# Side-chain swaps in a nanobody against a Streptomyces L,D-transpeptidase family protein

The target, possibly a single domain of the protein: MTEPPPVLLRPKDGSVPLGWEAIRVARFYGLQVLTRLNPPGTVVIDPVGQAVYLFVALGATGQWPPLPEQGRLTVTTSVDLPPASRRTPPGTYWLVPPSRGAIRLTNADALRKALADLLPEWTGGLR

The starting nanobody: QVQLVESGGGLVQPGRSLRLSCAASGYTSDIYMMAWYRQAPGKQRELVASIFSGGVTLYADSVKGRFTISRDNGKNTVYLQMNSLKPEDTAVYYCNVGYGSYWGQGTQVTVSS

Backbone model:
Amino acid sequence: MTEPPPVLLRPKDGSVPLGWEAIRVARFYGLQVLTRLNPPGTVVIDPVGQAVYLFVALGATGQWPPLPEQGRLTVTTSVDLPPASRRTPPGTYWLVPPSRGAIRLTNADALRKALADLLPEWTGGLR
Amino acid sequence: QVQLVESGGGLVQPGRSLRLSCAASGYTSDIYMMAWYRQAPGKQRELVASIFSGGVTLYADSVKGRFTISRDNGKNTVYLQMNSLKPEDTAVYYCNVGYGSYWGQGTQVTVSS
Repeated sequence: MTEPPPVLLRPKDGSVPLGWEAIRVARFYGLQVLTRLNPPGTVVIDPVGQAVYLFVALGATGQWPPLPEQGRLTVTTSVDLPPASRRTPPGTYWLVPPSRGAIRLTNADALRKALADLLPEWTGGLR
Repeated sequence: QVQLVESGGGLVQPGRSLRLSCAASGYTSDIYMMAWYRQAPGKQRELVASIFSGGVTLYADSVKGRFTISRDNGKNTVYLQMNSLKPEDTAVYYCNVGYGSYWGQGTQVTVSS
């Protein structure tokens, strides 16, 4: 099985270009997606916002069909990353932590397919 | 090396309970997810329940309300409490941790009158 390459955590000052974009999805669907990925990359969970964030290579969602409203599915580069040691609530925490200080990317095509299977209103899984 | 040991299976009548346990050893880092899967004869292995770090759980619809997954903090042991067992729950139950490559030997659960 092939894992995506690790990407270093991005400094806030922009001195290192962002190598990822994050997929935000409602917690209910995000947890289910994780059981369908083998394996997922780094994952952040936000208990207050009831959301899960997965990370893909920057630009990898460019060929995705338009995102559905179902699942509150969005793509963002703005994620408040938790402290490196935060593995439990309260607040956001690492459900799957970075590896050697770097965010591990999830394969974007695998993520799209897993999400499409869970979100029937999203046409990416139907053809 | 990583080892998974399942226990607690058996033959029981419908409506009864069983508690499965799985001890994981040989891991050097945090286990972010522990899960139970099951495989009935002639069927594909299916997810029964998952527990993630922080205590978040996920259940298959067919077991929701009857089964409870839990984890012993610091011991890398996961449990599956199976109440109100039905013949349809008959299967070999496997535990799995993290990246999906490591499986225990399985424990047989048979629910029969």

The site combined a helical stretch of the target, including L31, Q32, L34 and T35, with strand residues Y93, L95 and V96 and loops carrying N38, P40 and R87. Numbering runs sequentially along each chain and follows no antibody scheme.

At the start, the nanobody's D30 formed a salt bridge with target R87, and its Y32 lay against P40 and V96. In CDR2, F52 rested on target L31, L34 and L95, V56 on L31, and L58 on Q32, while framework L47 met target T35. Every structure and outcome here was predicted by a model, and none was tested experimentally. Each trial made swaps in the current lead, the best nanobody up to that point.

Trial 1. Binding-wise, the Y32F and L58I variant was predicted to be impaired. Y32 in CDR1 had contacted target P40 and V96, and L58 in CDR2 had contacted target Q32. Removing a hydroxyl and moving a branch are modest changes, but the model could not place this variant reliably, so there were no new contacts to explain the loss.

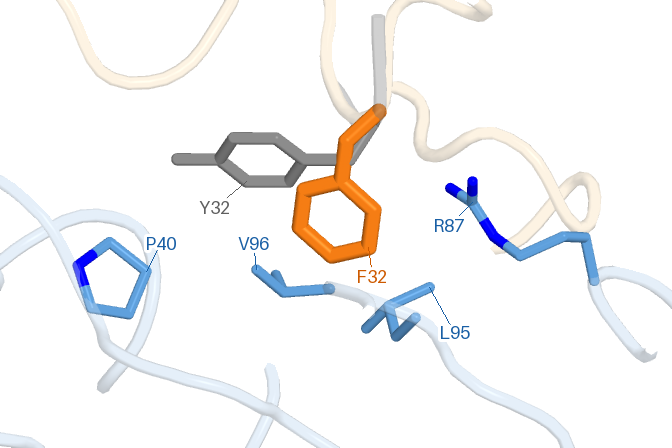
Y32F laid onto the earlier pose near target P40, R87, L95 and V96, with the old side chain gray, the new one orange and target residues blue. Dashes in these pictures mark polar contacts in a single prediction; the text follows the consensus of the predictions, so the two can differ.

Trial 2. Per the model, binding after Y99M moved upward. This CDR3 tyrosine had only grazed target N38 and P39, and the flexible methionine grazed N38 alone. The contacts did not explain the gain. Y99M entered the current lead.

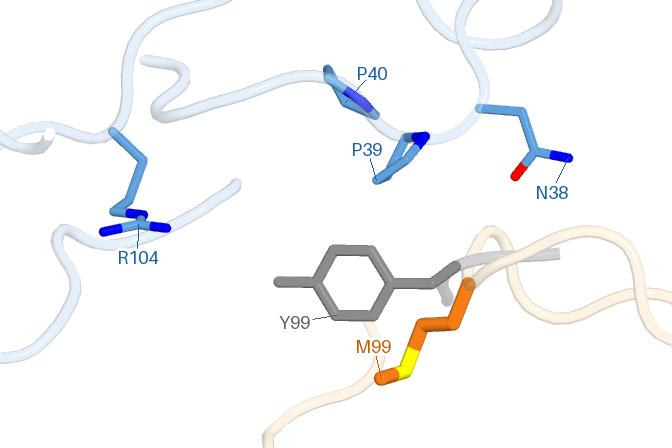
Y99M near target N38, P39, P40 and R104.

Trial 3. The predicted outcome of S50A, F52W, L58R and G98K was a large loss, with no dependable pose. F52 and L58 had both covered target L31, while S50 had brushed T35 and G98 had brushed N38. A bulkier ring and a new charge may have suited that greasy patch poorly, though no swap could be singled out.

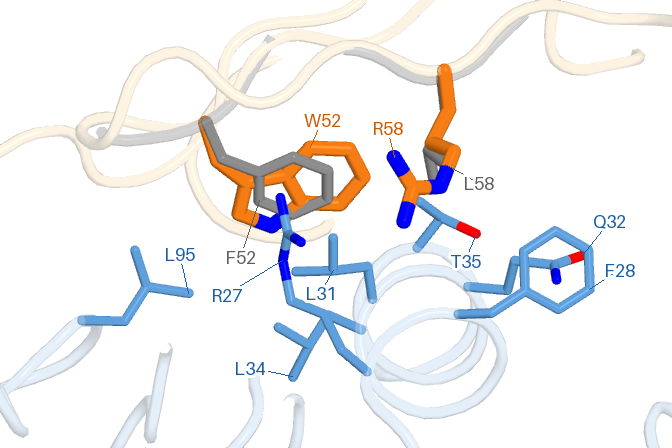
F52W and L58R laid onto the earlier pose near target L31, Q32, L34 and L95.

Trial 4. With F52V and S53R in CDR2, the complex was expected to form far less readily. Valine replaced a ring spanning target L31, L34 and L95, and arginine replaced a serine at the edge of Y93 and L95. The variant's placement was too uncertain to show what either did.

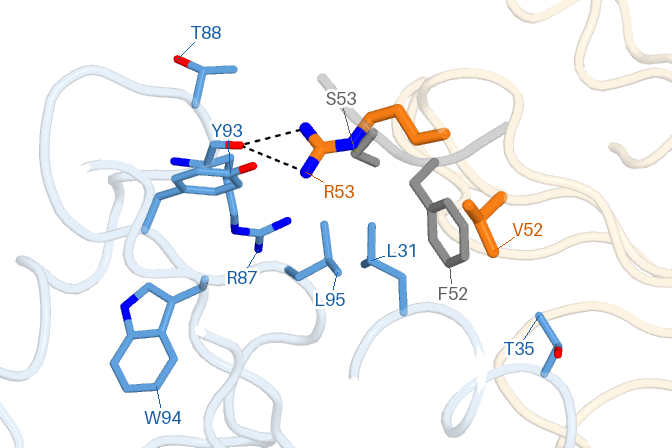
F52V and S53R near target L31, R87, Y93 and L95.

Trial 5. Given F52I and G100S, the nanobody was a much looser predicted partner. Besides the ring at 52, this changed a CDR3 glycine whose backbone had hydrogen-bonded to target N38. Again no trustworthy pose emerged, leaving the cause open.

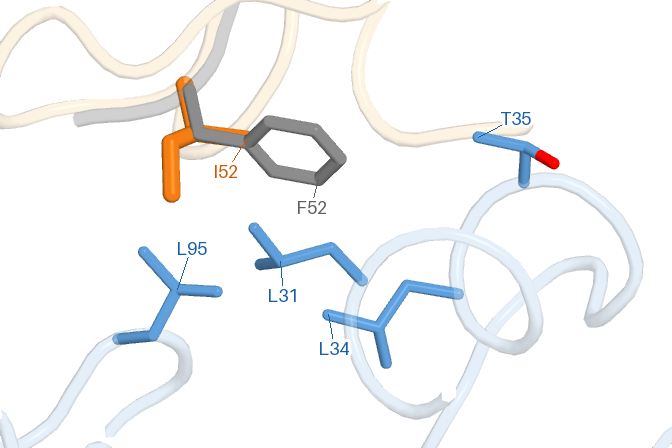
F52I laid onto the earlier pose near target L31, L34, T35 and L95.

Trial 6. The D30Q, Y32F, V56T and G98A variant had severely impaired predicted binding and no reliable pose. Glutamine lacked the charge that had paired with target R87, and threonine put a hydroxyl where valine had met target L31. Either might have hurt, as might altering Y32 on target P40, L95 and V96, or G98 beside N38.

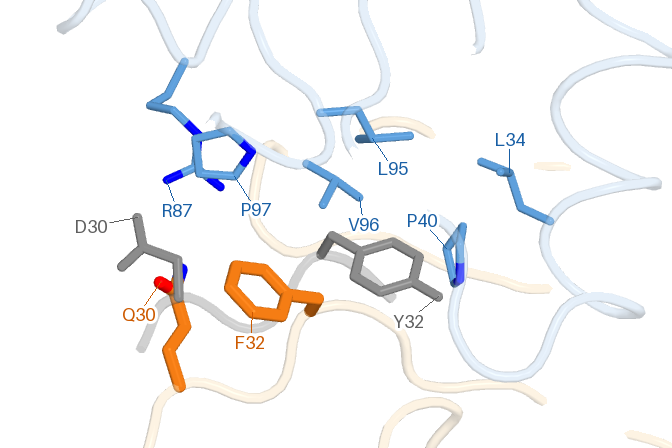
Y32F and D30Q near target P40, R87, L95 and V96.

Trial 7. After V56E and G100R, modelled binding moved upward. E56 in CDR2 kept valine's contact with target L31 and added a hydrogen bond to Y93. Glutamate can do both, having a short carbon stem and a polar tip. R100 kept glycine's backbone bond to target N38. The new bond was a plausible source of the gain, but neither swap was tried alone. Both joined the current lead.

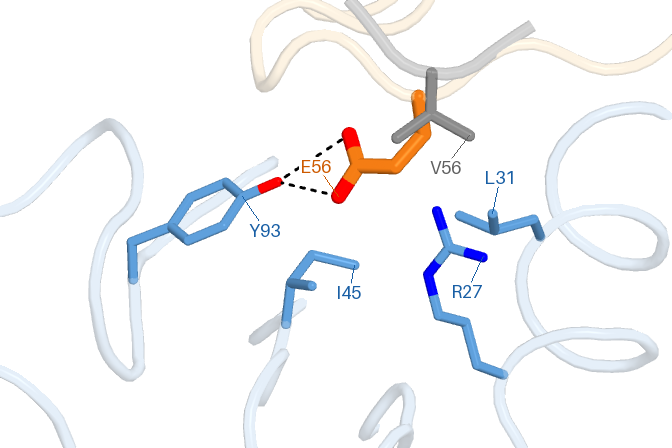
V56E near target R27, L31, I45 and Y93.

Trial 8. For Y32R, F52V, S53D and G54L, the computed outcome was a heavy loss. The pose shifted, and R32 traded tyrosine's packing on target P40 and V96 for backbone hydrogen bonds to R87, W94 and L95. V52 and D53 made only glancing contacts, L54 made no lasting one, and the nanobody's D30 lost its salt bridge. The new bonds apparently could not make up for what was surrendered.

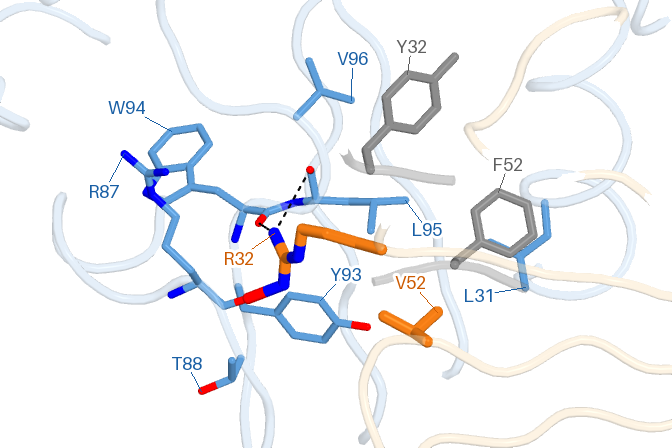
Y32R and F52V near target R87, W94, L95 and V96.

Trial 9. With M33Y and S53A, the complex was predicted to form much less readily. M33 in CDR1 had sat against target T35, which tyrosine only skimmed, and A53 lost serine's faint touch on L95. The nanobody's Y32 slipped off target P40 and L95, and the D30 salt bridge broke. Perhaps the rigid ring fitted poorly and disturbed its loop.

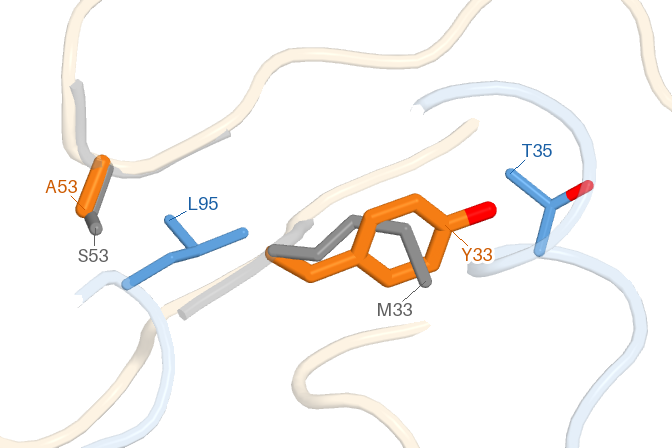
M33Y and S53A near target T35 and L95.

Trial 10. F52V alone made the nanobody a far looser partner in the model. Valine kept target L95 but no longer reached L31 or L34. The nanobody's E56 also left L31, and its R100 lost the bond to N38. With these neighbours, the ring's reach seemed important for seating CDR2 against the helix.

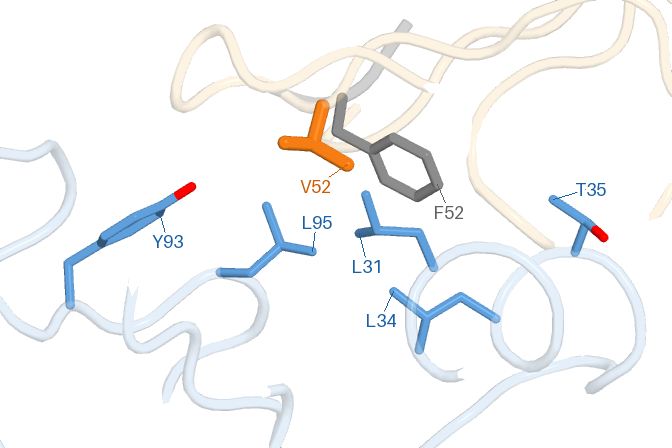
F52V near target L31, L34, T35, Y93 and L95.

Trial 11. Predicted binding of the F52I variant was also badly impaired. Isoleucine held target L31 and L95 and exchanged L34 for I45, but the nanobody's E56 lost both L31 and its bond to Y93, and its L47 left T35. Being hydrophobic was apparently not enough here, since the surrounding contacts also had to survive.

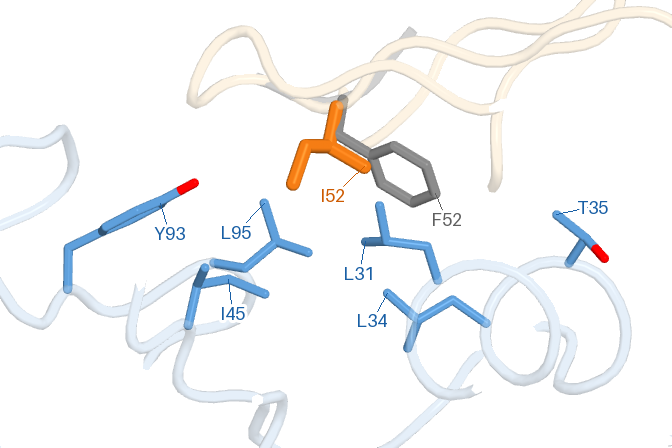
F52I near target L31, L34, I45 and L95.

Trial 12. Per the model, Y32N, L58I and R100A moved binding downward. The small, polar N32 kept target L95 but gave up P40 and V96. I58 matched leucine's contacts with target L31 and Q32, while A100 lost the bond to N38. The changes at 32 and 100 therefore looked the likelier causes.

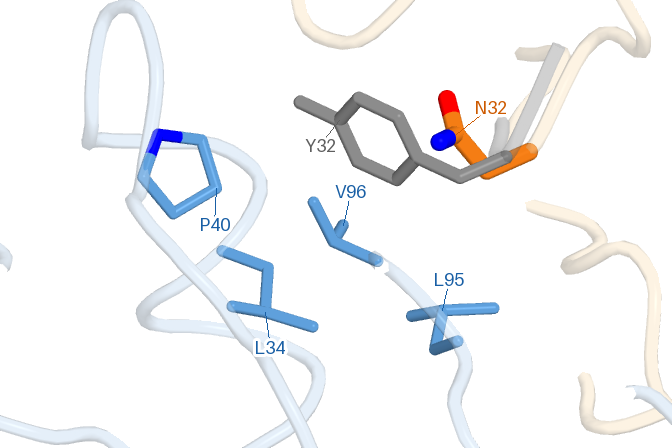
Y32N near target L34, P40, L95 and V96.

Trial 13. The expected result of D30G, S50G and G98T was a loss. None of the new residues held a steady contact. S50 and G98 had only brushed target T35 and N38, so the clearest casualty was the salt bridge to R87, although its share was not isolated.

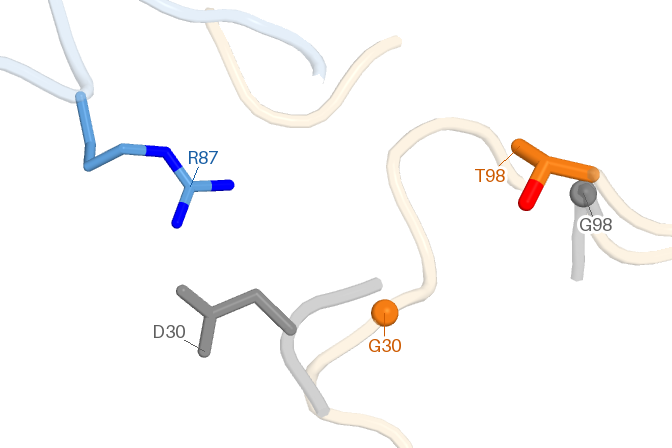
D30G and G98T, with target R87.

Trial 14. With S50P, F52V, S53R and L58I, all in CDR2, the complex was predicted to form more readily. V52 again kept only target L95, but I58 extended leucine's coverage to R27 and F28, and P50 edged up to L31. R53 lay along target T88 and L95 and bonded to the L95 backbone, despite the like charge of nearby R87. The nanobody's M33 picked up target L34, while its R100 let go of N38.

F52V had lost both alone and, in an earlier lead, paired with S53R. Here its neighbours probably compensated for the missing ring. All four swaps passed into the current lead.

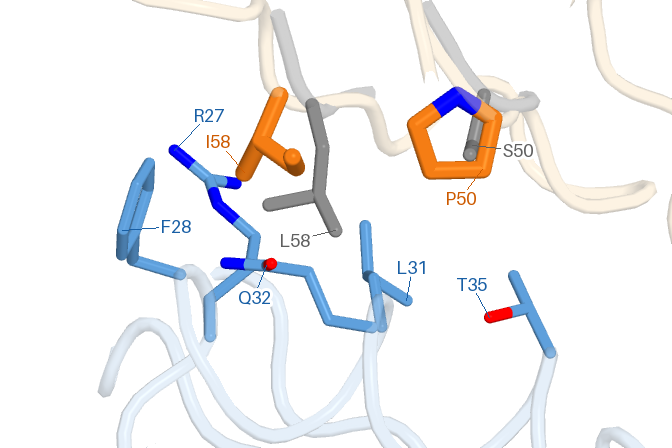
L58I and S50P near target R27, F28, L31, Q32 and T35, with the old binder laid onto the new pose.

Trial 15. Y32L, M33L and M99F gave the target a tighter predicted partner. Where methionine had merely grazed target N38, F99 settled against L34, P39, P40 and V96, a nonpolar surface well suited to a ring. L32 kept target L95 and V96 but released P40, and L33 preserved methionine's contacts with L34 and T35. The smaller residue at 32 may have made room for F99, which could explain why the original Y99 had made so little contact. All three were carried forward.

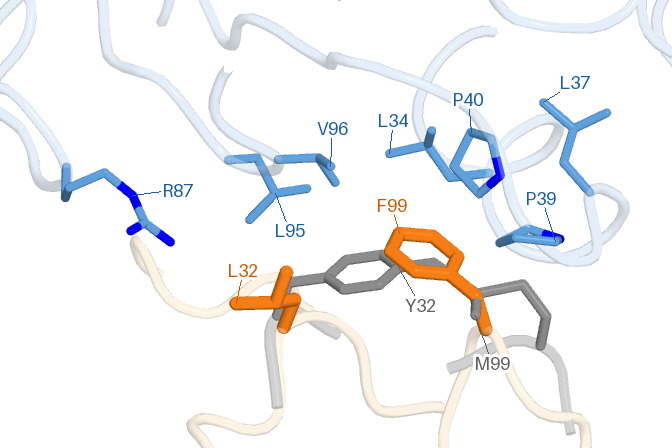
M99F and Y32L near target L34, P39, P40, L95 and V96.

Trial 16. The G54V, I58Y, Y59R and F99W variant was predicted to bind far more weakly. Y58 kept target F28 and hydrogen-bonded to Q32 but abandoned R27 and L31. W99 exchanged packing on target L34 for a bond to its backbone. V54 lost glycine's light contacts, and R59 skimmed target F28 as tyrosine had. The larger side chains may have spoiled a close fit.

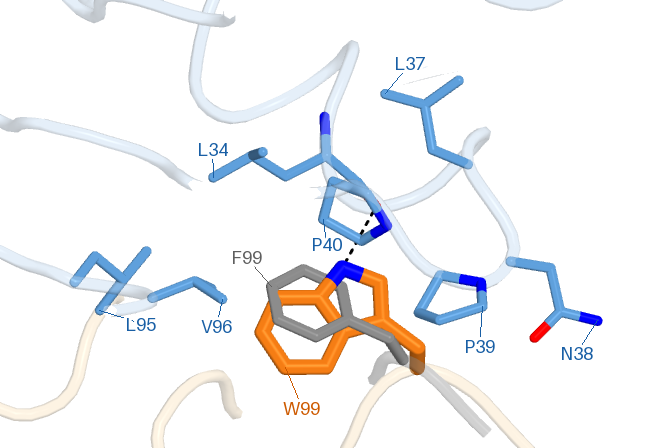
F99W near target L34, P39, P40 and V96.

Trial 17. After L33G and Y59E, computed binding fell sharply. Glycine had no side chain to cover target L34 and T35, and the nanobody's L47, I58 and F99 each lost a contact too. E59 still only brushed target F28, so the gap at 33 was the likelier cause.

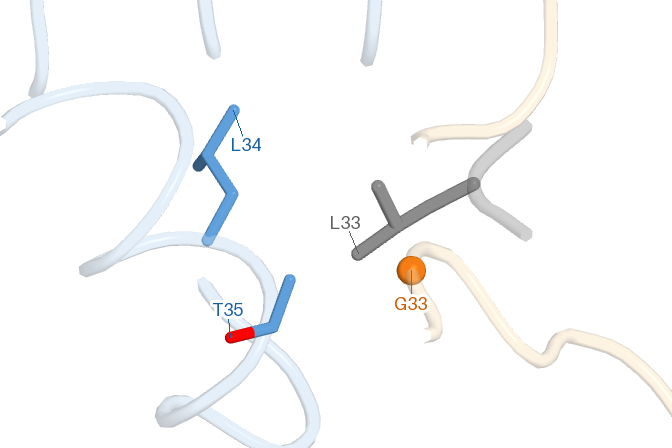
L33G near target L34 and T35.

The best design overall came from trial 15, with a confidently modelled interface and far better predicted binding than the start. It carried Y32L, M33L, S50P, F52V, S53R, V56E, L58I, Y99F and G100R.

Its sequence: QVQLVESGGGLVQPGRSLRLSCAASGYTSDILLMAWYRQAPGKQRELVAPIVRGGETIYADSVKGRFTISRDNGKNTVYLQMNSLKPEDTAVYYCNVGFRSYWGQGTQVTVSS

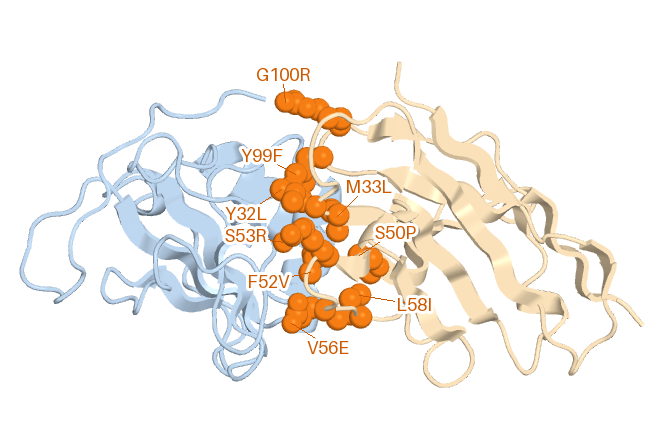
The final complex, with the target pale blue, the nanobody pale orange and side chains that differ from the start as orange spheres.

For this target, the predictions favor broad nonpolar coverage from well-fitting side chains. That means leucine at nanobody position 32 against target L95 and V96, leucine at 33 against L34 and T35, and phenylalanine at 99 over L34, P39, P40 and V96. Along the target helix, they favor proline at 50 on L31, isoleucine at 58 across R27, F28, L31 and Q32, and framework L47 on Q32 and T35. Position 52 needs a hydrophobic residue on target L95, either phenylalanine or, with the rest of CDR2 remodelled, valine.

The favored polar contacts are hydrogen bonds from nanobody E56 to target Y93, framework Y37 to T35, and R53 to the R87 backbone. D30 seems worth keeping, since both variants that replaced it fared worse, although its salt bridge was not among the final contacts.

The predictions argue against shrinking 52 on its own. Less firmly, because these swaps came in groups, they disfavor polar replacements at 32, glycine or tyrosine at 33, bulky residues at 54 or 58, and replacing G98.